# Mutational analysis of a minibinder against Sca3

The target was the cell surface antigen Sca3 of spotted fever group rickettsiae, and the sequence used may represent a single domain.

Target sequence: MHTSNINYRQFTLYNNLNKSGNDEYGIVRIGAITKYLTIVNNGGPYTIGQDNTHRLKNFIVDGAGDVVVDNTVFTKLLSMNSTEQVTFNQALDLGAGGNILFRADGELIVNGVTGSVTTSANNQGTLTIQSGNVNGTIGANGSSLKLINIGAKTPLRS

Starting binder, 66 residues: MSLEELVDRNPPRAFRASADPGEPTATRDRIRRDPDGRIFFTRTLVLLSPDPDAPPTPLGFIEVEI

Folding the sequences together gives this model.
Amino acid sequence: MHTSNINYRQFTLYNNLNKSGNDEYGIVRIGAITKYLTIVNNGGPYTIGQDNTHRLKNFIVDGAGDVVVDNTVFTKLLSMNSTEQVTFNQALDLGAGGNILFRADGELIVNGVTGSVTTSANNQGTLTIQSGNVNGTIGANGSSLKLINIGAKTPLRS
Amino acid sequence: MSLEELVDRNPPRAFRASADPGEPTATRDRIRRDPDGRIFFTRTLVLLSPDPDAPPTPLGFIEVEI
Repeated sequence: MHTSNINYRQFTLYNNLNKSGNDEYGIVRIGAITKYLTIVNNGGPYTIGQDNTHRLKNFIVDGAGDVVVDNTVFTKLLSMNSTEQVTFNQALDLGAGGNILFRADGELIVNGVTGSVTTSANNQGTLTIQSGNVNGTIGANGSSLKLINIGAKTPLRS
Repeated sequence: MSLEELVDRNPPRAFRASADPGEPTATRDRIRRDPDGRIFFTRTLVLLSPDPDAPPTPLGFIEVEI
């Protein structure tokens, strides 16, 4: 008898999710319609974006549910369009001039981040630094976060 | 050359993702124009609920645009 534990709320990458040969090129948008979505590797590591010199132009997290990304992400802009909890299990290194932009009042959980963090409105978004280093600026006049947490969080599954 | 032919000839080649084997999914390709008239090719992969006793329900998506 074989029992499988199939996760129907999971995308598995079998190759890098990128357009090779170009830096700051390509847009990837993901989202959970309900509850949650997980992005993982199949025997990887397979990445979203190619590497430090061939990043996506924009990685957009949208939808109405929680998202967990196990893959390393190479992007110049991370757009947080979700009002839900979004977790990156690998360090987020957006490089020099890279930006995380909250466009909604969601929660971003990171395990290390390099880049600036801004918002489209004051008092918007929660940044939770679960582990790792933070290199870059967080917030600005007219672009303040609602909350910054230091401490471990675990994505919820419902 | 029709718009559909252009899309068919320029699919996102770096994109490959799938649900686990046997998961129901839907794929949608489209062409988007921005206000400047530039043309973009978009592929969207949607995970659908596998419950055979209910209508297919979208669970999540990945969309790639070039």

The target site comprised strand residues Q10 to L13, G26 to A32, Y36 and L37, together with loop residues including Y8, R9, Y14 to S20 and I33. In the starting complex, the binder's fourth strand paired with the target, with binder L59, F61, E63 and E65 forming backbone hydrogen bonds to target I33, G31, R29 and I27, respectively. All structures were predicted, and every outcome reflects a computed assessment of the variant's interface rather than a measurement.

## Trial 1: R13E and R43M

With R13E in a loop and R43M in the third strand, predicted binding was essentially unchanged. Neither position held a steady contact with the target before or after, consistent with the lack of effect. The starting design was retained.

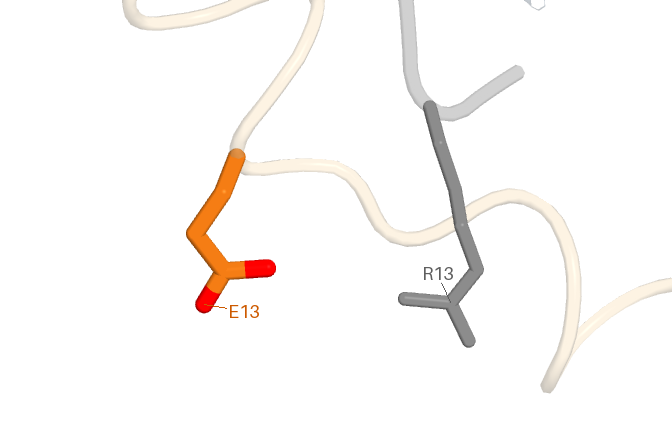
R13E, with the old binder laid onto the new pose and no target residue near enough to draw; close-ups show old side chains in gray, new ones in orange and target residues in blue. Dashes in these pictures mark polar contacts in a single prediction; the text goes by what most predictions agree on, which may be fewer bonds.

## Trial 2: D20S, L45Y and V64L

D20S, L45Y and V64L together performed about as well in silico as the starting design. In the third strand, binder Y45 packed against target F11, which leucine had only grazed. In the fourth, binder L64 kept target L17 and added V28. Loop position 20 remained peripheral. Binder I62 lost target I39, possibly offsetting the added packing, and the mutations were not kept.

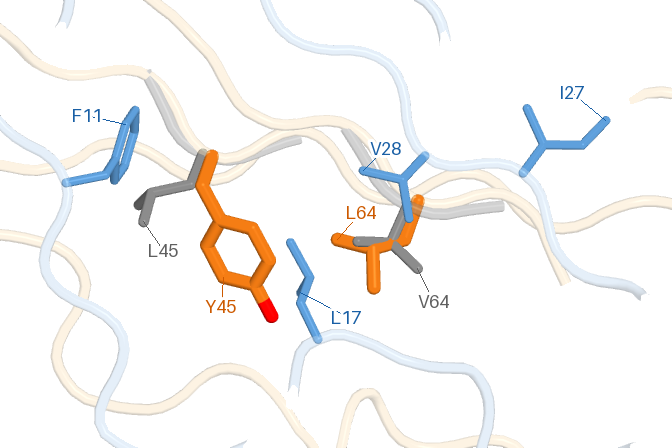
V64L and L45Y with target F11, L17, I27 and V28.

## Trial 3: A14S and V64I

The pair A14S and V64I was expected neither to help nor to hurt. Binder S14, in a loop, only brushed target N18, K19 and S20, while I64 traded target L17 for V28. Binder D20 gained a hydrogen bond to target T12. Position 64 appeared to tolerate several aliphatic side chains, but the starting design stayed in place.

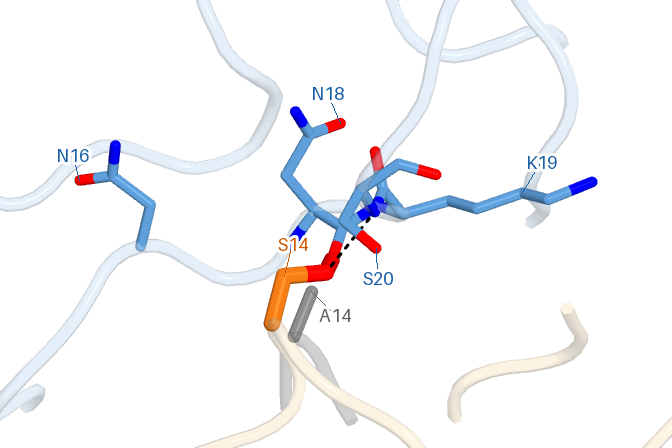
A14S with target N16, N18, K19 and S20.

## Trial 4: F61L and I66Q

F61L with I66Q gave a poorer predicted binder and was discarded. The ring of binder F61 had lain across target R29, I30, G31 and I33, whereas leucine kept only the backbone hydrogen bond to G31. Glycine leaves an open patch on a strand that a flat ring can cover, so lost packing was the likely cause. The terminal binder residue, I66, had made only marginal contact, and Q66 made no steady contact.

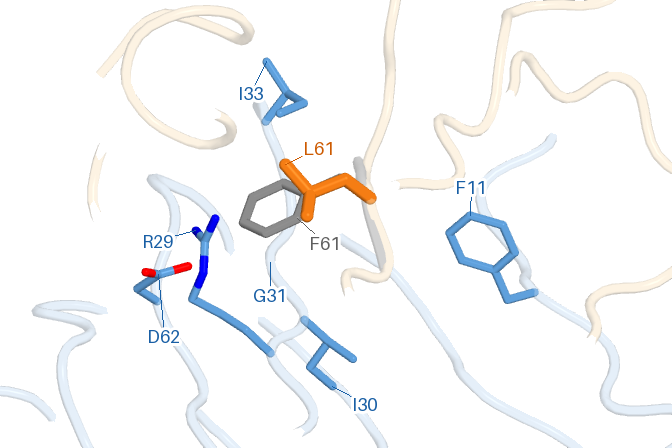
F61L with target F11, R29, I30, G31, I33 and D62.

## Trial 5: A14L, F61R and V64I

Combining A14L, F61R and V64I was predicted to destabilize the complex. Binder R61 kept the backbone bond to target G31 and formed a salt bridge with target D62, but the ring's packing disappeared, as did that of binder E63 on target R29. Binder L14 skimmed the target's N15 to N18 loop, and I64 packed on target L17, N18 and V28. The new charge pair apparently could not replace the aromatic contact, and the variant was dropped.

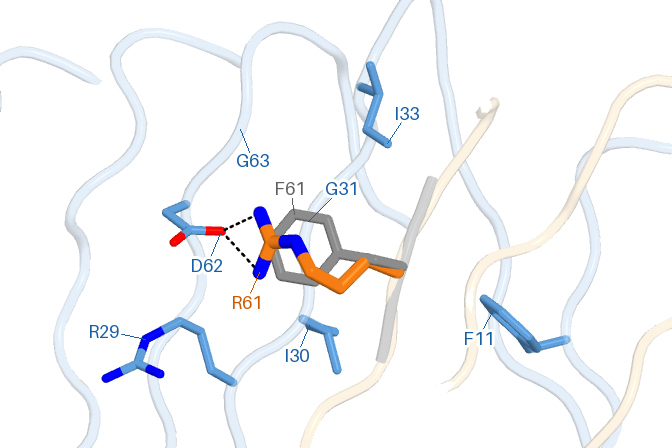
F61R with target F11, R29, I30, G31, I33, D62 and G63.

## Trial 6: S18D, P50I and I62L

S18D, P50I and I62L left predicted binding about the same. Binder L62 retained target F11, L17 and I30, though not I39, suggesting that leucine suited this hydrophobic cluster. Loop residue 50 exchanged packing on target Y8 for a backbone hydrogen bond to N7, and first-strand residue 18 lost only glancing contacts. None was carried forward.

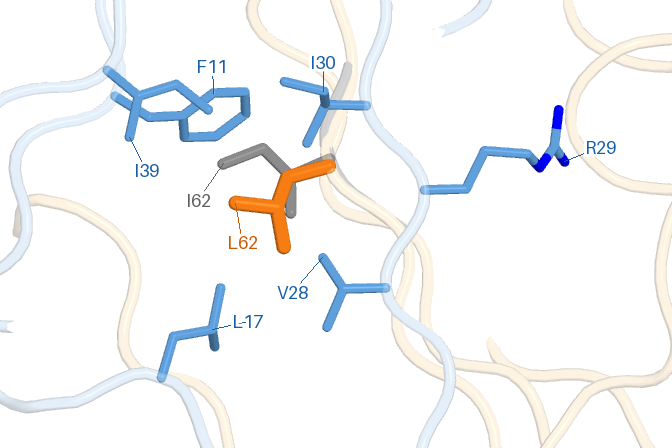
I62L with target F11, L17, V28, R29, I30 and I39.

## Trial 7: R16E and F61I

The variant carrying R16E and F61I underperformed in silico and was not kept. In the first strand, binder R16 had packed on target Y14, and glutamate lost this contact. Binder I61 still bonded to and packed on target G31, but no longer covered R29, I30 or I33. Either loss could have contributed, although every variant lacking F61 had so far fared worse.

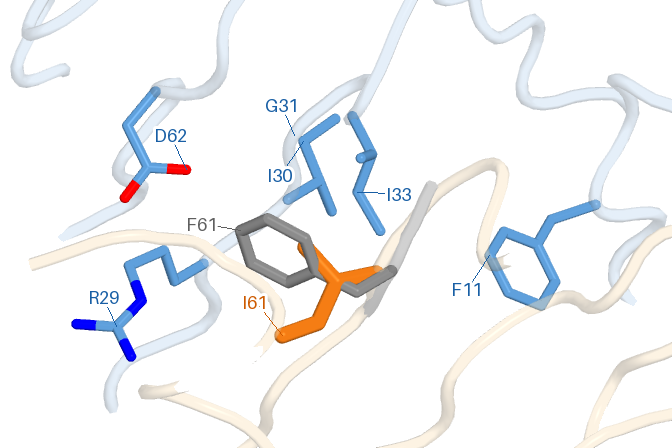
F61I with target F11, R29, I30, G31, I33 and D62.

## Trial 8: N10D, R13E and G60F

N10D, R13E and G60F were together predicted to stabilize the complex. Binder G60, in the fourth strand, had scarcely touched the target, whereas F60 packed against target R9, F11 and L37. Neither loop mutation made steady contact, so the ring filling unused space was the most plausible explanation, though it was not tested alone.

The pose shifted, bringing binder F40 onto target I27 and binder R30 and R32 near the like-charged target R29, while binder L47 lost target R9 and Q10. This variant became the best design so far.

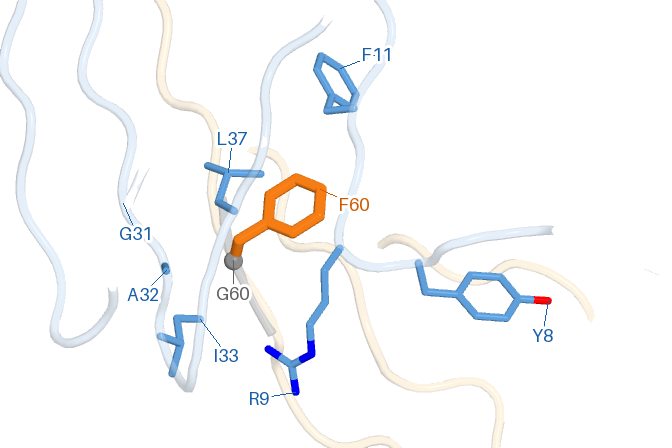
G60F with target Y8, R9, F11, G31, A32, I33 and L37.

## Trial 9: R32Q and E65V

Introducing R32Q and E65V was expected to hurt. Binder E65, in the fourth strand, had formed a salt bridge with target K19 and hydrogen bonds to the backbone of S20 and I27. Valine kept only packing and backbone pairing with I27, and the pose shifted. Second-strand Q32 removed a like charge near target R29, but the loss of glutamate's polar contacts probably outweighed any relief. Both mutations were discarded.

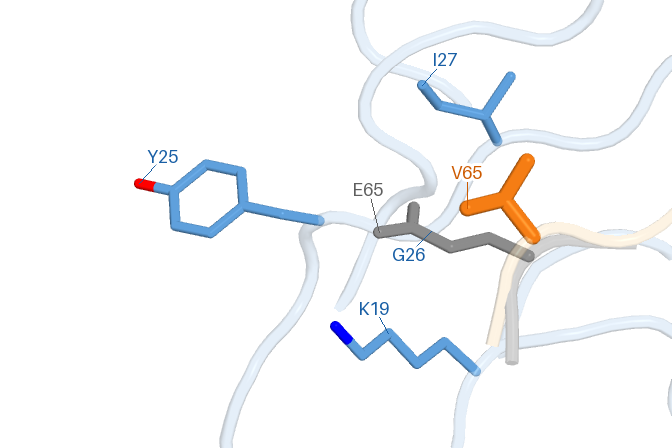
E65V with target K19, Y25, G26 and I27.

## Trial 10: I62M and E65A

I62M with E65A produced a far poorer predicted binder. The variant could not be placed reliably on the target, so its contacts could not be interpreted. Binder I62 had packed on target F11, L17 and I30, and E65 had engaged target K19 and I27. Altering both may have undermined the paired strand, and the trial 8 design was retained.

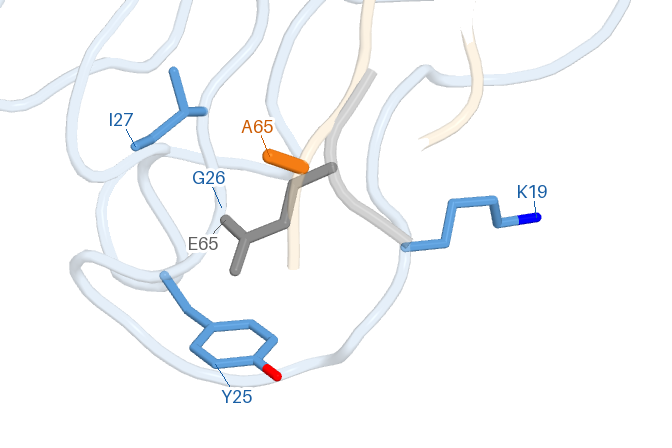
E65A with target K19, Y25, G26 and I27.

## Trial 11: D34S and I62M

D34S plus I62M underperformed the best design so far in silico. Binder M62 kept target F11, L17 and I30 and added I39, while second-strand position 34 had no steady contact in either form. Binder L3 gained target I27, and E63 lost its packing on target R29. The contacts did not clearly explain the decline, and the pair was dropped. The milder outcome than in trial 10 suggested that E65A had contributed there.

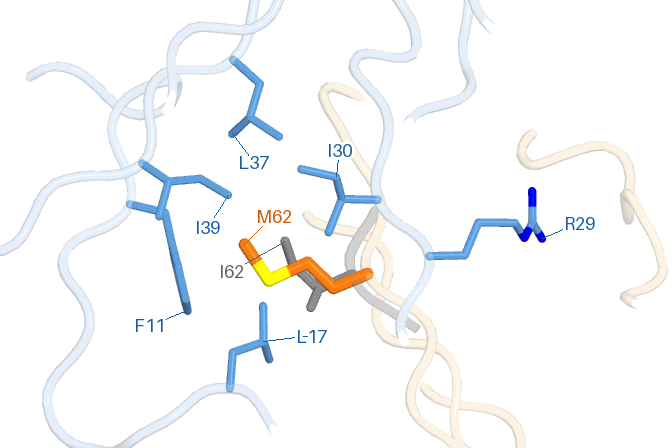
I62M with target F11, L17, R29, I30, L37 and I39.

## Trial 12: F60K and I66W

F60K and I66W were predicted to destabilize the complex severely. Binder K60 still packed near target F11 and L37 and hydrogen-bonded to the backbone of Y8, R9 and Q10, while W66 packed on target K19. The pose shifted, and binder F40 and E65 lost packing on target I27 and K19, respectively. A charge beside hydrophobic residues may have been costly, or tryptophan may have displaced E65. Neither mutation was kept.

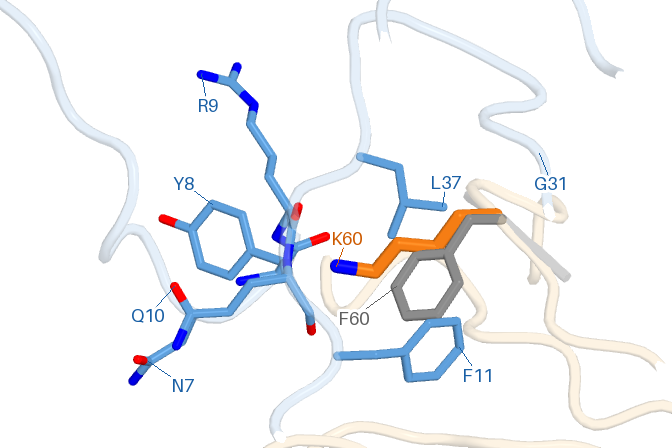
F60K with target N7, Y8, R9, Q10, F11, G31 and L37.

## Trial 13: P12R and D29Y

With P12R in a loop and D29Y in the second strand, the binder outperformed the trial 8 design in silico. Neither position steadily touched the target before or after, so any effect was presumably indirect. Binder P24 and T25 replaced P50 on target Y8, binder R38 packed on target I27, and binder R30 moved away from target R29. Binder E65 lost its backbone bond to target S20. Both mutations entered the best design so far.

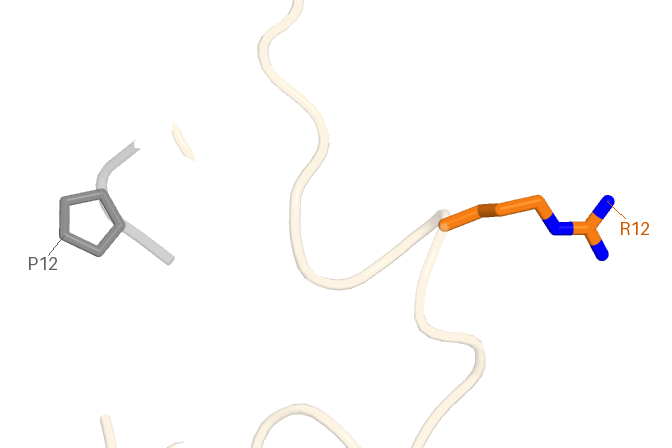
P12R, with the old binder laid onto the new pose and no target residue near enough to draw.

## Trial 14: R30E and I39L

R30E and I39L, in the second and third strands, yielded a poorer predicted binder. Neither had steady target contacts, and binder E30 formed no salt bridge with target R29. In a shifted pose, binder A14 bonded to the backbone of target Y14 and binder F15 gained target F11 and L13, while binder P24, T25 and L59 left target Y8. This exchange did not account for the outcome by itself, and the variant was set aside.

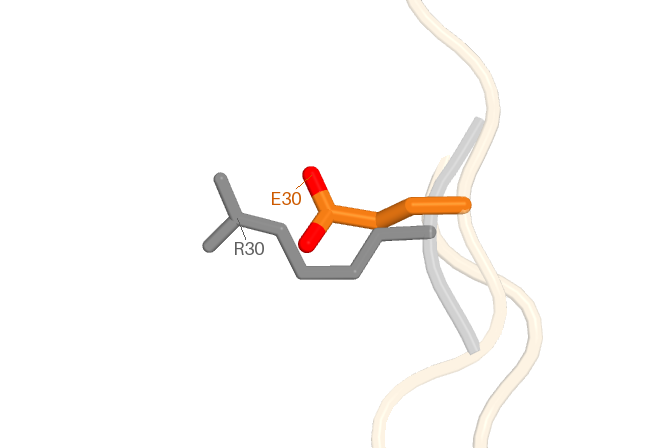
R30E, with no target residue near enough to draw.

## Trial 15: E4R and R43M

Adding E4R and R43M was expected to help. Binder M43 packed on target F11, which arginine had merely grazed, plausibly because an uncharged side chain suited that aromatic surface. Helix residue 4 made no steady contact. The pose shifted away from packing by binder P24, T25 and L59 on target Y8, while binder L6 gained target N15 and binder A14 bonded to the backbone of target Y14 and N15.

R43M had made no steady contact in the neutral trial 1, so any benefit probably depended on the surrounding sequence and pose. The pair was adopted into the best design so far.

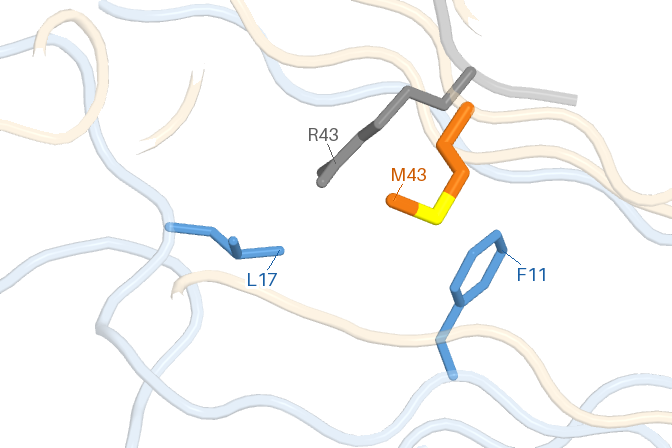
R43M with target F11 and L17.

## Trial 16: L59H, F61L and E63R

The fourth-strand mutations L59H, F61L and E63R were predicted to destabilize the complex. Binder H59 added hydrogen bonds to target R9 and T34, but L61 again lost the ring's packing. Binder R63 replaced a salt bridge to target R29 with a like-charge approach. Backbone pairing survived, pointing to side-chain losses as the likely cause, and the set was rejected.

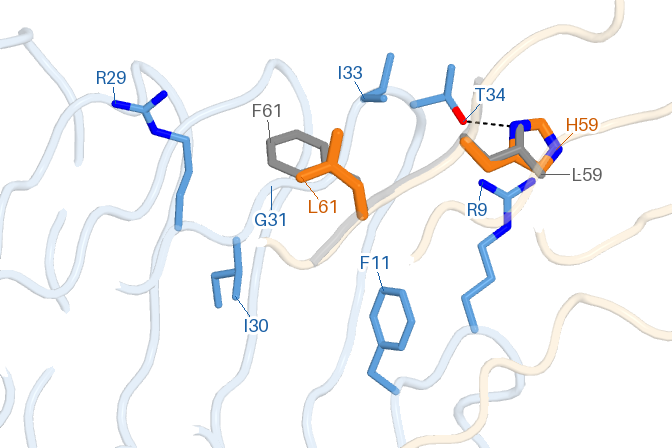
F61L and L59H with target R9, F11, R29, I30, G31, I33 and T34.

## Trial 17: D20E and E63D

D20E and E63D together were expected to hurt. Binder D63 preserved the contacts with target R29. Binder D20, peripheral in trial 2, had since acquired a salt bridge to target R9 and a hydrogen bond to Y36, and the longer glutamate made neither. The pose shifted, and binder A14 lost its backbone bonds. Side-chain length at position 20 therefore seemed important in this pose, and the trial 15 design was retained.

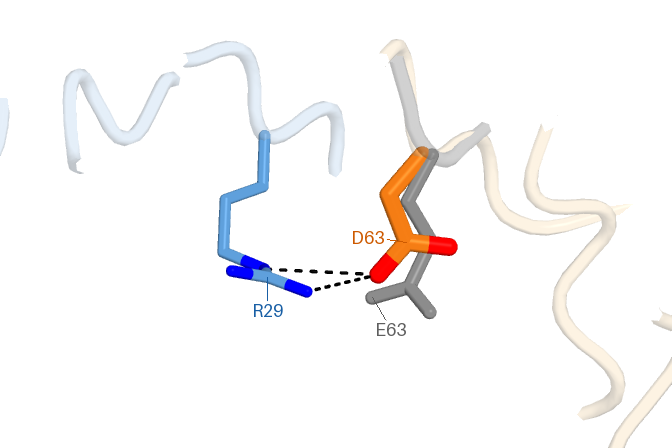
E63D with target R29.

## Trial 18: A14G, F15L and P58I

A14G, F15L and P58I underperformed in silico. Binder G14 kept the backbone bond to target Y14 but lost that to N15, and L15 kept target F11 and L13 but lost L17. Binder I58 packed on target I33 as proline had. Despite new contacts elsewhere, binder S18 also lost its hydrogen bond to target Y8. A more flexible loop and smaller side chain may have loosened the first strand, and the mutations were dropped.

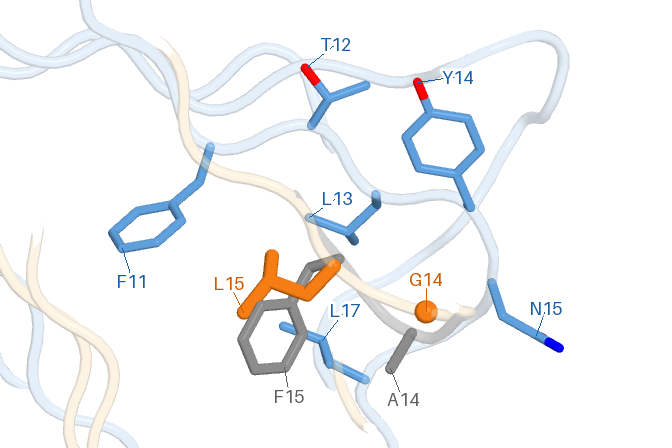
F15L and A14G with target F11, T12, L13, Y14, N15 and L17.

## Trial 19: S18D, D20V and P58N

The combination of S18D, D20V and P58N made a poorer predicted binder and was not kept. Binder S18 had bonded to the backbone of target Y8 and Q10, and D20 to target R9 and Y36. Neither replacement held a steady contact, and binder A14 lost its backbone bonds. Binder N58 kept target I33 and added a backbone bond to T34, apparently insufficient compensation. S18D had been tolerated in trial 6, when that position was barely engaged.

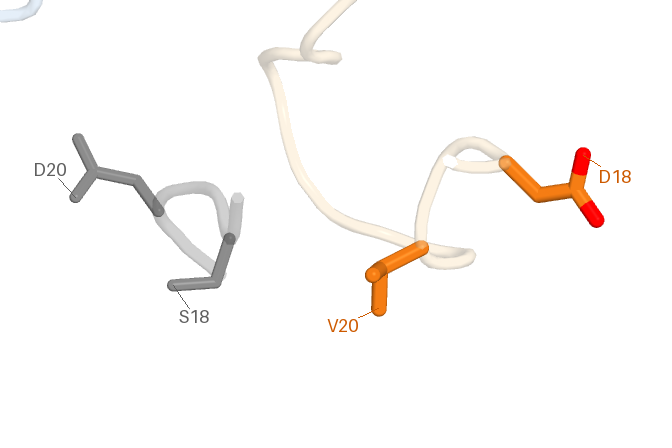
S18D and D20V, with the old binder laid onto the new pose and no target residue near enough to draw.

## Best design and target preferences

The best design overall came from trial 15 and carried E4R, N10D, P12R, R13E, D29Y, R43M and G60F. It was a far better predicted binder than the starting design, with a confidently modelled interface.

Final sequence: MSLRELVDRDPREAFRASADPGEPTATRYRIRRDPDGRIFFTMTLVLLSPDPDAPPTPLFFIEVEI

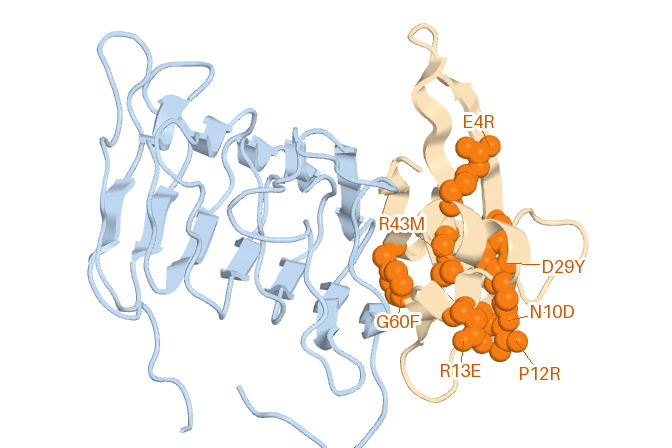
The final complex, with the target in pale blue, the binder in pale orange and side chains differing from the start as orange spheres.

The predictions favored a binder that paired backbones with the target on two fronts: its fourth strand along target I27 to I33, and its residues 14 to 18 along target Q10 to N15. Between these, target F11 and L17 anchored a hydrophobic surface. Favored binder side chains there were phenylalanine at 15 and 60, methionine at 43, isoleucine or leucine at 62, and an aliphatic residue at 64. Binder position 61 appeared to need a flat aromatic ring over target G31.

Around this packing, the predictions favored acidic binder residues facing the target's basic ones: D20 with R9, E63 with R29 and E65 with K19. A small hydrogen-bonding serine suited binder position 18. Although mutations were always tested in combination, the results argued against replacing binder F61, placing positive charge at 60 or 63, removing the carboxylate at 65, or altering S18 and D20 once they had engaged the target.